Engineer: The target is a bacterial toxin: MKSKIIYRFDPEKNTLLINKRGISFEEIISILEATGPIDVISHPNIKKYPKQEMYVIEIDSYIYLVPFVREKNSIFLKTVFPSRKATKKYLSEVIKYV

The starting minibinder is: SLLRFRLLKTMSGEDRERMLATAGQAEEAGRRTAEALAKRPELSRQESIERMRAAASAFVAKHGPQFPDERARRQLYLVFLGGFFFRQRRLRAQ

Folding the sequences together gives this model.
């Protein structure tokens, strides 16, 4: 628990994500450091992204997927996108009690 | 949130009420921190995040020990973050 994971990302991609979705990699990293991801899953397109996994995280009662690749000393975050399918899968119990 | 939902299911009525009240305070503290840091345009995004994290940690250090379950501390931290980033997004949109 005391090991610090080093997260890296492309600053230009971060700016695009902030403008497009209002979500920064800094927010994602803060969540990962505070509680960890809900889950880690393989990228569905294994031919195009064979080494890529995705963090499953919750922001504002919705599930976001965060594709990343593992590096020698760090994790490189590629992007973030919402997933309706994952929201239904991971938050089904919470949604029932609205 | 999923974490809050699972945590509250394990708590008694009095503990649950106290947790909900403290979580509301955490969310409000996060929002106020975002407002305060928005008045500091000279800070980089990274510097603002570092200050937010320190404020969140201070809130949890002050209010978290009243709850025996360590998951409550993690939830309070997450709720502080939620308040901060939600308010920050709205401030950017103005």
């Amino acid at each position: 628990m005391k090991s610090k994971i080093i997260y890296r990302f492309d600053p230009e991609k971060n700016t695009l994500l902030i403008n497009k979705r209002g979500i920064s990699f800094e927010e994602i990293i803060s969540i990962l450091e505070a509680t960890g991801p809900i889950d880690v899953i393989s990228h569905p397109n294994i031919k195009k992204y064979p080494k890529q996994e995705m963090y499953v995280i919750e922001i504002d009662s919705y599930i976001y997927l965060v594709p990343f690749v593992r590096e020698k000393n760090s994790i490189f975050l590629k992007t973030v996108f919402p997933s309706r399918k994952a929201t239904k899968k991971y938050l089904s119990e919470v949604i029932k009690y609205v | 949130s999923l974490l809050r939902f699972r945590l509250l299911k394990t708590m008694s009525g009095e503990d649950r009420e106290r947790m909900l009240a403290t979580a509301g305070q955490a969310e409000e503290a996060g929002r106020r921190t975002a407002e305060a840091l928005a008045k500091r345009p000279e800070l980089s995004r990274q510097e603002s995040i570092e200050r937010m994290r320190a404020a969140a940690s201070a809130f949890v250090a002050k209010h978290g020990p009243q709850f025996p379950d360590e998951r409550a501390r993690r939830q309070l931290y997450l709720v502080f973050l939620g308040g901060f980033f939600f308010r920050q997004r709205r401030l950017r949109a103005q």

Analyst: Every structure and binding outcome here is a computed prediction, not a measurement.

Engineer: What does L2F do in the binder's first helix?

Analyst: The predicted effect is negative. Leu2 rests against the target's Ile38 and Val94, with a backbone hydrogen bond to Glu58. Phenylalanine keeps the bond and Ile38 but loses Val94, so a rigid ring may fit less well here.

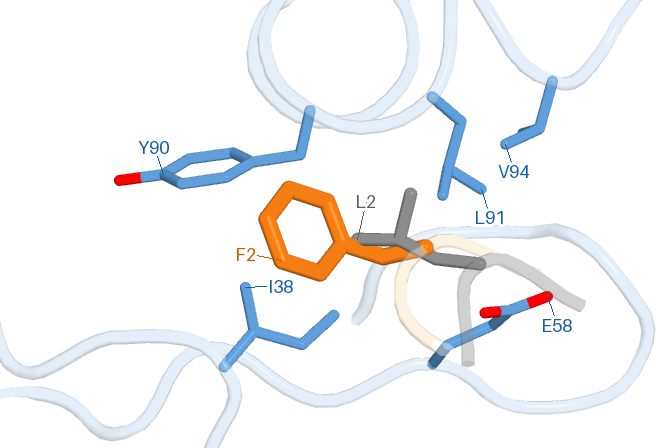
L2F near Ile38, Glu58 and Val94, with the old side chain gray, the new one orange and target residues blue. Dashes in these pictures mark polar contacts in a single prediction; the text counts only contacts that most of the models share.

Engineer: And R89L/R92M, in helix 4?

Analyst: The predicted effect is strongly negative, with no reliable placement of the binder. Arg89 forms salt bridges with the target's Glu27 and Asp60 and hydrogen-bonds to the Gly22 backbone, while Arg92 lies against Ile18. Hydrophobic replacements cannot make those polar bonds, though this mutant doesn't separate the changes.

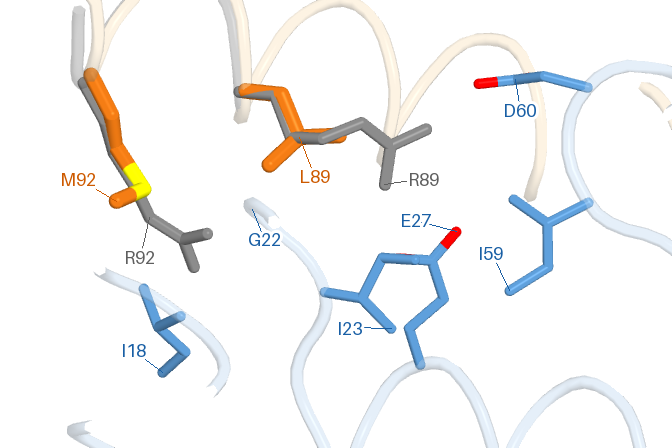
R89L/R92M laid onto the earlier pose, near target Ile18, Gly22, Glu27 and Asp60.

Engineer: What about R53Q, in helix 3?

Analyst: Its predicted effect is positive, making it the incumbent. Arg53 has a hydrogen bond to the target's Ser30 and a salt bridge to Glu33, whereas glutamine only grazes them. The binder's Leu2 also loses Val94. The contacts don't explain the gain.

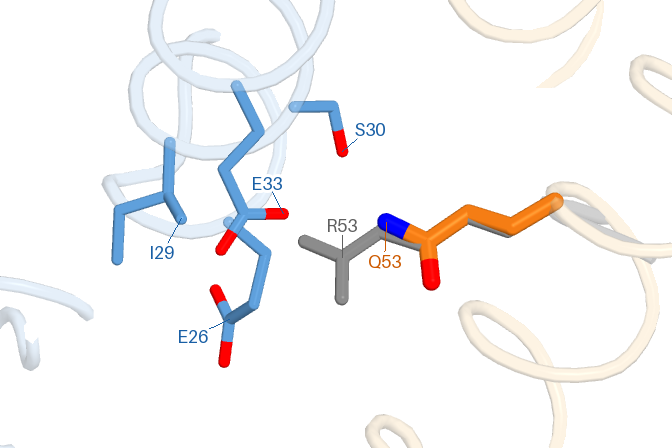
R53Q beside target Ser30 and Glu33.

Engineer: Suppose we add Q53N/L81K.

Analyst: That has a large negative predicted effect, and the pose becomes uncertain. Leu81, in helix 4, sits against the target's Ser30. Lysine may put a charge where it is poorly solvated, but shortening the binder's Gln53 could also contribute.

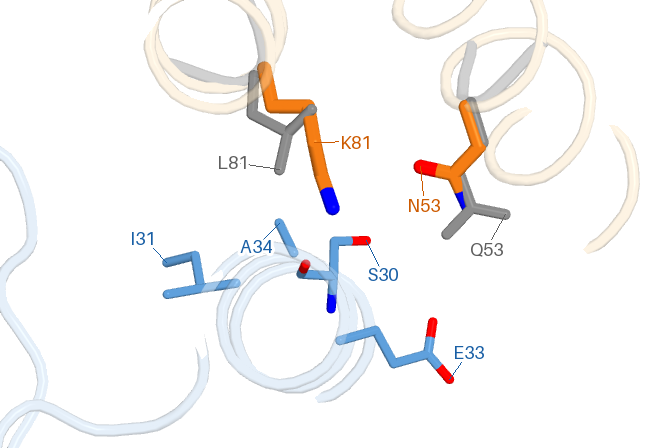
Q53N/L81K laid onto the earlier pose, near target Ser30, Ile31 and Glu33.

Engineer: How does F5H fare, in helix 1?

Analyst: The predicted effect is positive, and the change is kept. Phe5 contacts the target's Glu93, Val94 and Tyr97. Histidine holds the first two and hydrogen-bonds to the Glu93 backbone. A small polar ring may suit this spot, although that bond comes and goes between models.

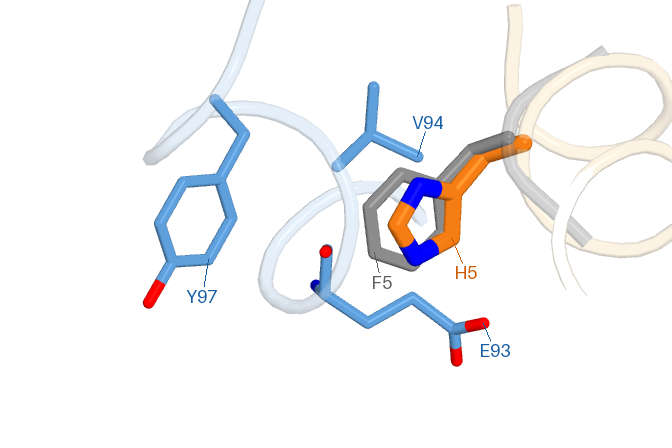
F5H beside target Glu93, Val94 and Tyr97.

Engineer: What happens with M19F/F86K?

Analyst: Together they have a positive predicted effect and join the incumbent. Binder position 19, in helix 2, has no consistent target contact before or after, and position 86, in helix 4, only brushes the target's Asp60 either way. Lysine might complement that acid, but neither change can be credited alone.

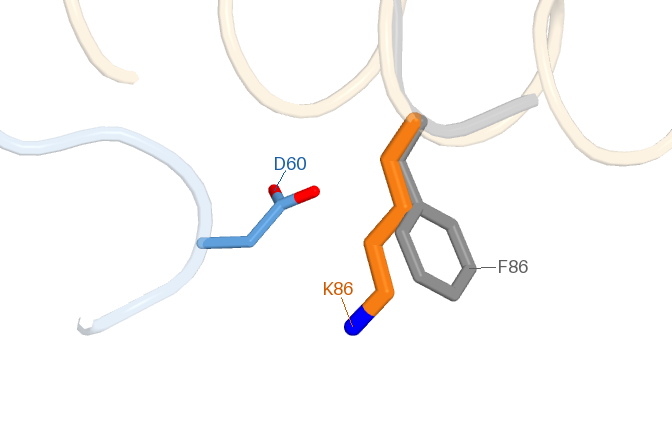
F86K near target Asp60.

Engineer: And R74Y, in helix 4?

Analyst: Strongly negative, in the predictions. Arg74 skims the target's Ala34 and Thr35. Tyrosine instead meets the target's Ile6 and hydrogen-bonds to its Tyr7 backbone in a shifted pose. The binder's Leu2, Arg45 and Leu78 lose Ile38, Ile18 and Ile31 respectively, which probably outweighs the new contacts.

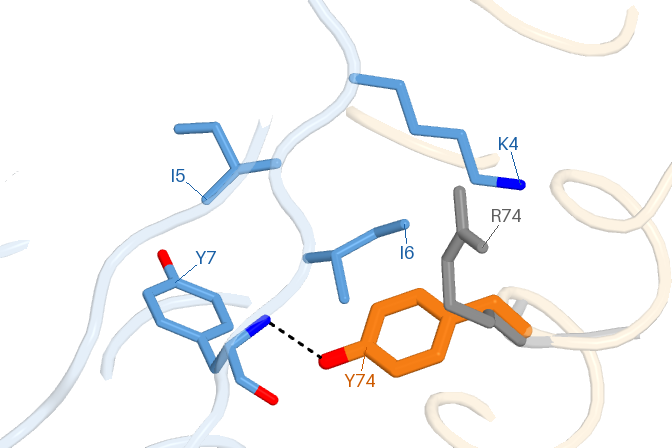
R74Y near target Ile6 and Tyr7, with the old binder laid onto the new pose.

Engineer: What does L81V do by itself?

Analyst: The predicted effect is neutral, so the incumbent stays. Valine touches the target's Ser30 as leucine does, suggesting that a smaller hydrophobic side chain suffices.

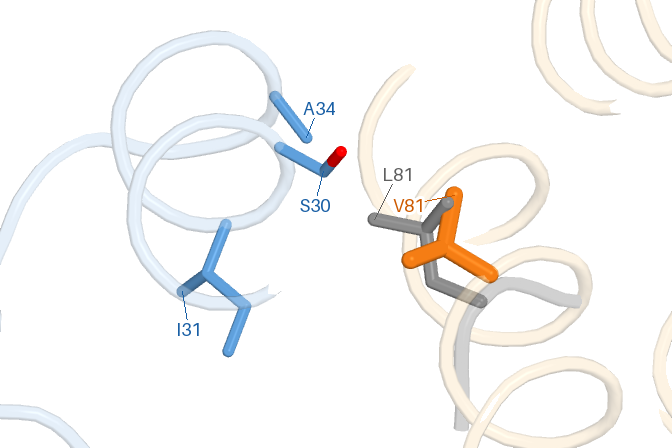
L81V beside target Ser30, Ile31 and Ala34.

Engineer: And R74K/L81I?

Analyst: The predicted effect is negligible, and neither is kept. Lysine stays at the fringe of the target's Ala34 and Thr35, like arginine. Isoleucine retains Ser30 and adds Ile31. Both changes preserve the side chain's character, which may be why little follows.

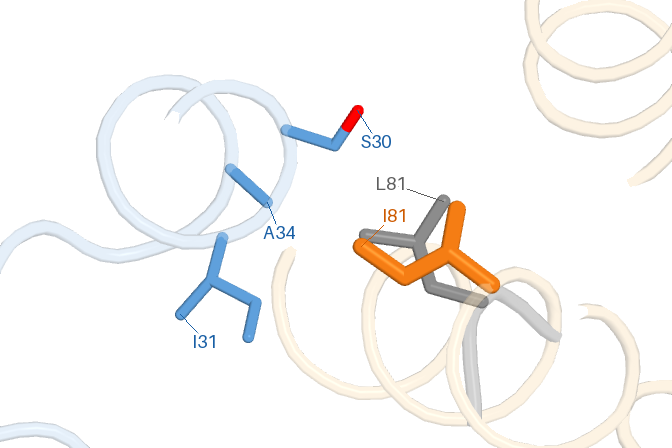
L81I beside target Ser30, Ile31 and Ala34.

Engineer: How about L2V/R45E?

Analyst: This pair has a negative predicted effect. The incumbent's Leu2 touches the target's Ile38, Glu93 and Val94; valine trades these for Leu91, keeping the Glu58 bond. In helix 3, Arg45 lies against the target's Ile18 and Glu26, while glutamate loses Ile18 and probably repels Glu26. Either change could be responsible. Hydrogen bonds gained by the binder's His5 and Arg74 don't compensate.

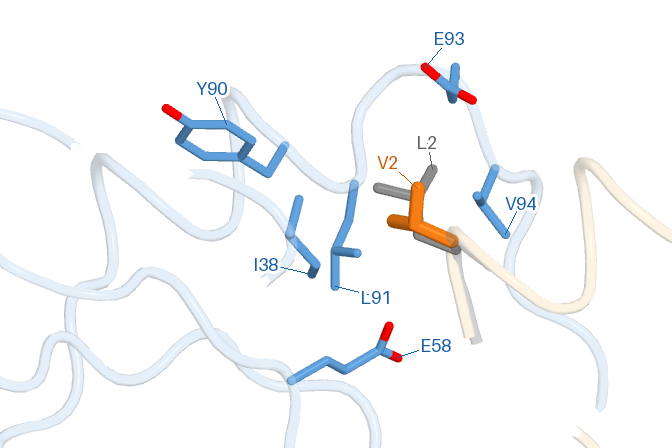
L2V near target Ile38, Glu58, Leu91 and Val94.

Engineer: What about R89N alone?

Analyst: The predicted effect is sharply negative, leaving no dependable pose. Asparagine is polar, but short and uncharged, so it cannot reproduce arginine's salt bridges to the target's Glu27 and Asp60. This isolates Arg89 as important, probably for both charge and reach.

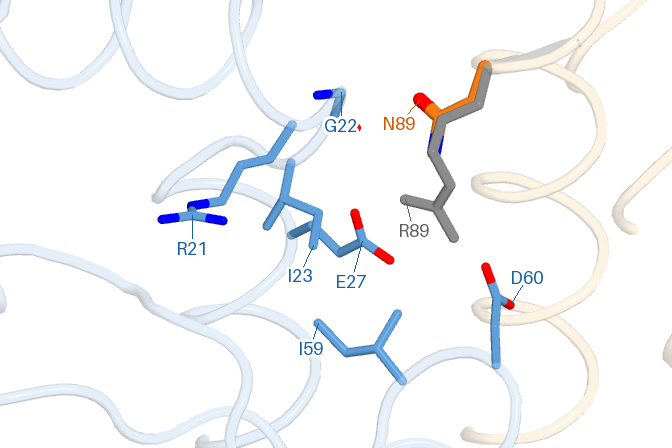
R89N laid onto the earlier pose, near target Gly22, Glu27 and Asp60.

Engineer: And L2I/L81R?

Analyst: The predictions show a large negative effect. Ile2 keeps the target's Glu58 and Glu93 but exchanges Ile38 and Val94 for Leu91. Arg81 hydrogen-bonds to the target's Ser30 and touches Ile31, which the binder's Leu78 loses. Both mutants with a charge at position 81 fare badly, but each carries a second change.

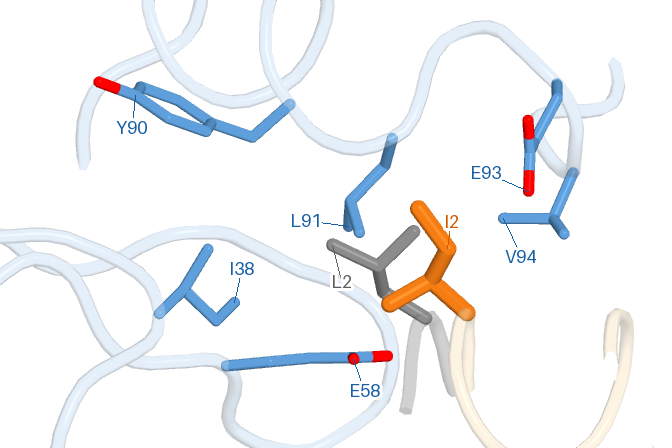
L2I near target Ile38, Leu91, Glu93 and Val94.

Engineer: What comes of S1R/H5Y?

Analyst: A neutral predicted effect, so the incumbent stands. The binder's first residue goes from grazing the target's Glu58 and Val94 to grazing Ile38. Tyr5 keeps Val94 and hydrogen-bonds to its backbone, but drops Glu93 and Tyr97. The binder's Arg4 gains a salt bridge to Glu58 and Lys86 meets Asp60, while Leu2 loses its Glu58 bond and Val94. Gains and losses seem to cancel.

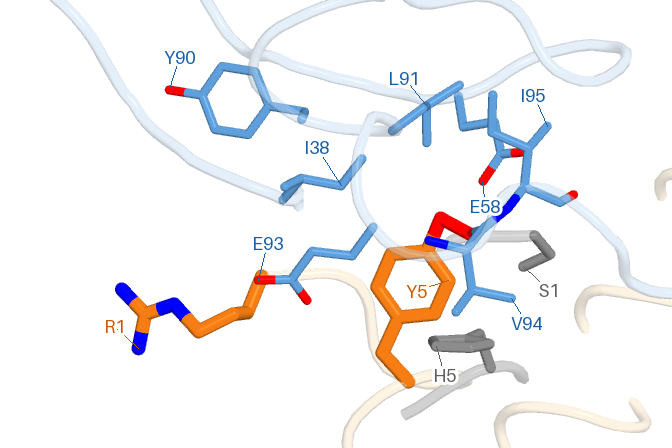
S1R/H5Y near target Ile38, Glu58, Glu93 and Val94.

Engineer: And H5Y/L78N?

Analyst: Again the predicted effect is about nil, and neither change is carried forward. Tyr5 touches the target's Glu93, Val94 and Tyr97, as histidine does. In helix 4, Asn78 keeps leucine's contact with the target's Thr35 but loses Ile31. Both positions seem tolerant, unless the changes offset each other.

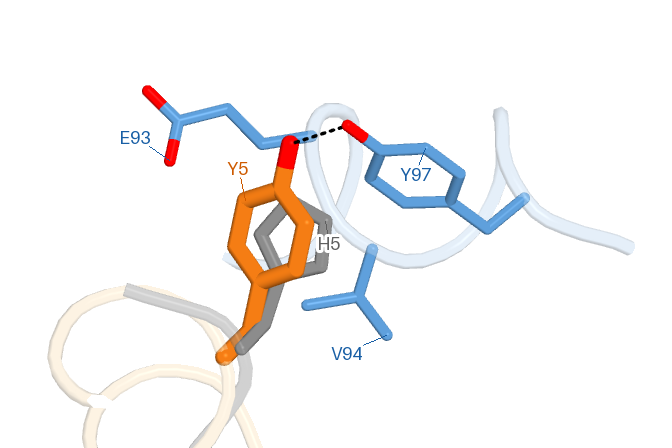
H5Y beside target Glu93, Val94 and Tyr97.

Engineer: How does S1Y/R92T compare?

Analyst: Its predicted effect is negative. Tyr1 gains a backbone hydrogen bond with the target's Glu58 and touches Ser61, but Thr92 loses arginine's contact with Ile18. Threonine may be too short, though the pair prevents a firm attribution.

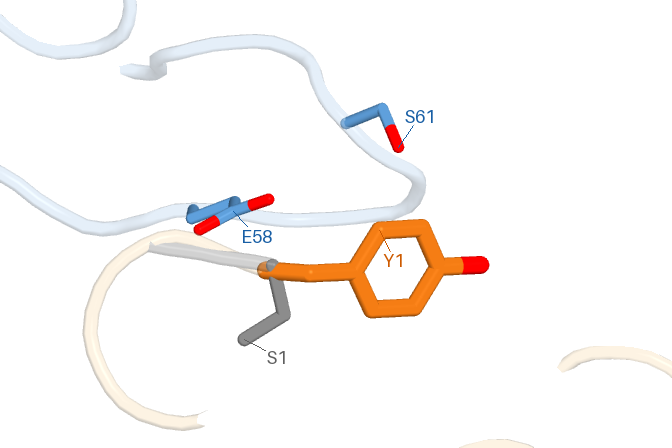
S1Y near target Glu58 and Ser61.

Engineer: What about R45I/F85Y?

Analyst: The effect is predicted to be negative. Ile45 loses the target's Ile18 and scarcely reaches Glu26, while Tyr85, in helix 4, lies against Glu27 as phenylalanine does. Losing a positive charge near Glu26 is a plausible cause, but the added hydroxyl could also matter.

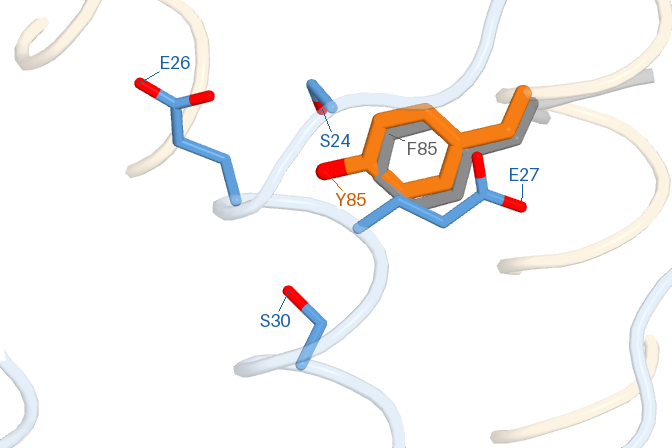
F85Y near target Ser24, Glu26, Glu27 and Ser30.

Engineer: And F85M/K86Y?

Analyst: A strongly negative predicted effect follows, with no trustworthy pose. The changes remove a ring from the target's Glu27 and a positive charge near Asp60, the two acids that the binder's Arg89 engages. Earlier designs dock with an aromatic residue at 86, so suspicion leans toward F85M, without proof.

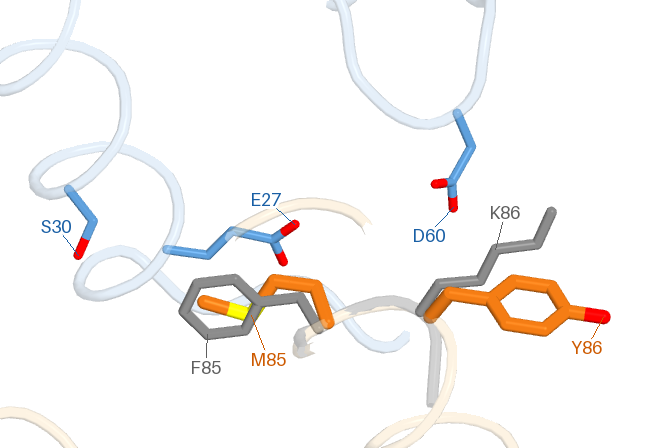
F85M/K86Y laid onto the earlier pose, near target Glu27, Ser30 and Asp60.

Engineer: What does I49W/G82Q do?

Analyst: The predicted effect is positive, and this mutant becomes the incumbent. Ile49, in helix 3, touches only the target's Glu26. Tryptophan also covers Ile29 and hydrogen-bonds to Ser30, as its broad ring and NH group allow, though the binder's Arg45 loses Ile18. Position 82 has no consistent target contact either way, but replacing glycine may steady helix 4, so both changes could contribute.

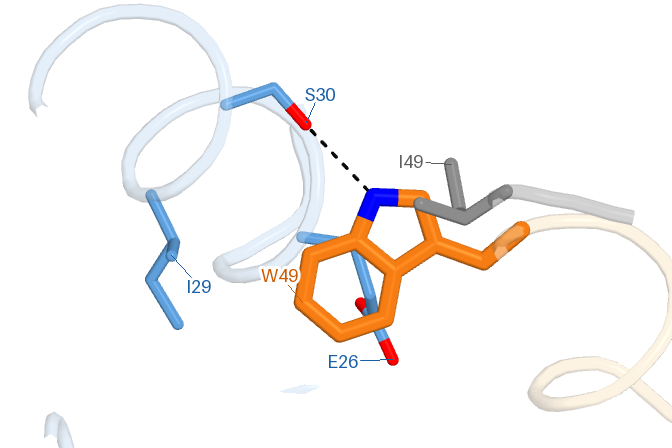
I49W beside target Glu26, Ile29 and Ser30.

Engineer: Which design is best overall?

Analyst: That one, carrying F5H/M19F/I49W/R53Q/G82Q/F86K. It is predicted to be far better than the start, with a confidently modelled interface. Its sequence is: SLLRHRLLKTMSGEDRERFLATAGQAEEAGRRTAEALAKRPELSRQESWERMQAAASAFVAKHGPQFPDERARRQLYLVFLQGFFKRQRRLRAQ

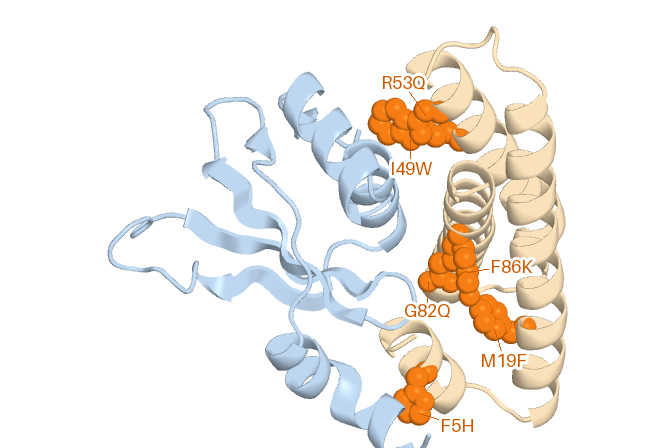
The final complex, with the target pale blue, the binder pale orange and the side chains that differ from the start as orange spheres.

Engineer: What does this target want from a binder?

Analyst: The predictions most clearly favor Arg89, joining the target's Glu27, Asp60 and Gly22. Around it they favor Phe85 against Glu27, a long Arg92 reaching Ile18, and leucine, isoleucine or valine at binder position 81, by Ser30 and Ile31. The binder's Tyr77 and Leu78 extend that face over Ala34 and Thr35.

In helix 3, they favor Arg45 near the target's Glu26, Trp49 across Glu26, Ile29 and Ser30, and glutamine over arginine at 53. In helix 1, they favor Leu2 between the target's Ile38 and Val94, and histidine, or perhaps tyrosine, at 5. The binder's Arg6 also forms a salt bridge with Glu93 in the final model.

They argue against replacing Arg89, phenylalanine at 2 and tyrosine at 74. On weaker evidence from paired changes, they also disfavor a charge at 81, an acid at 45, valine or isoleucine at 2, and losing the ring at 85.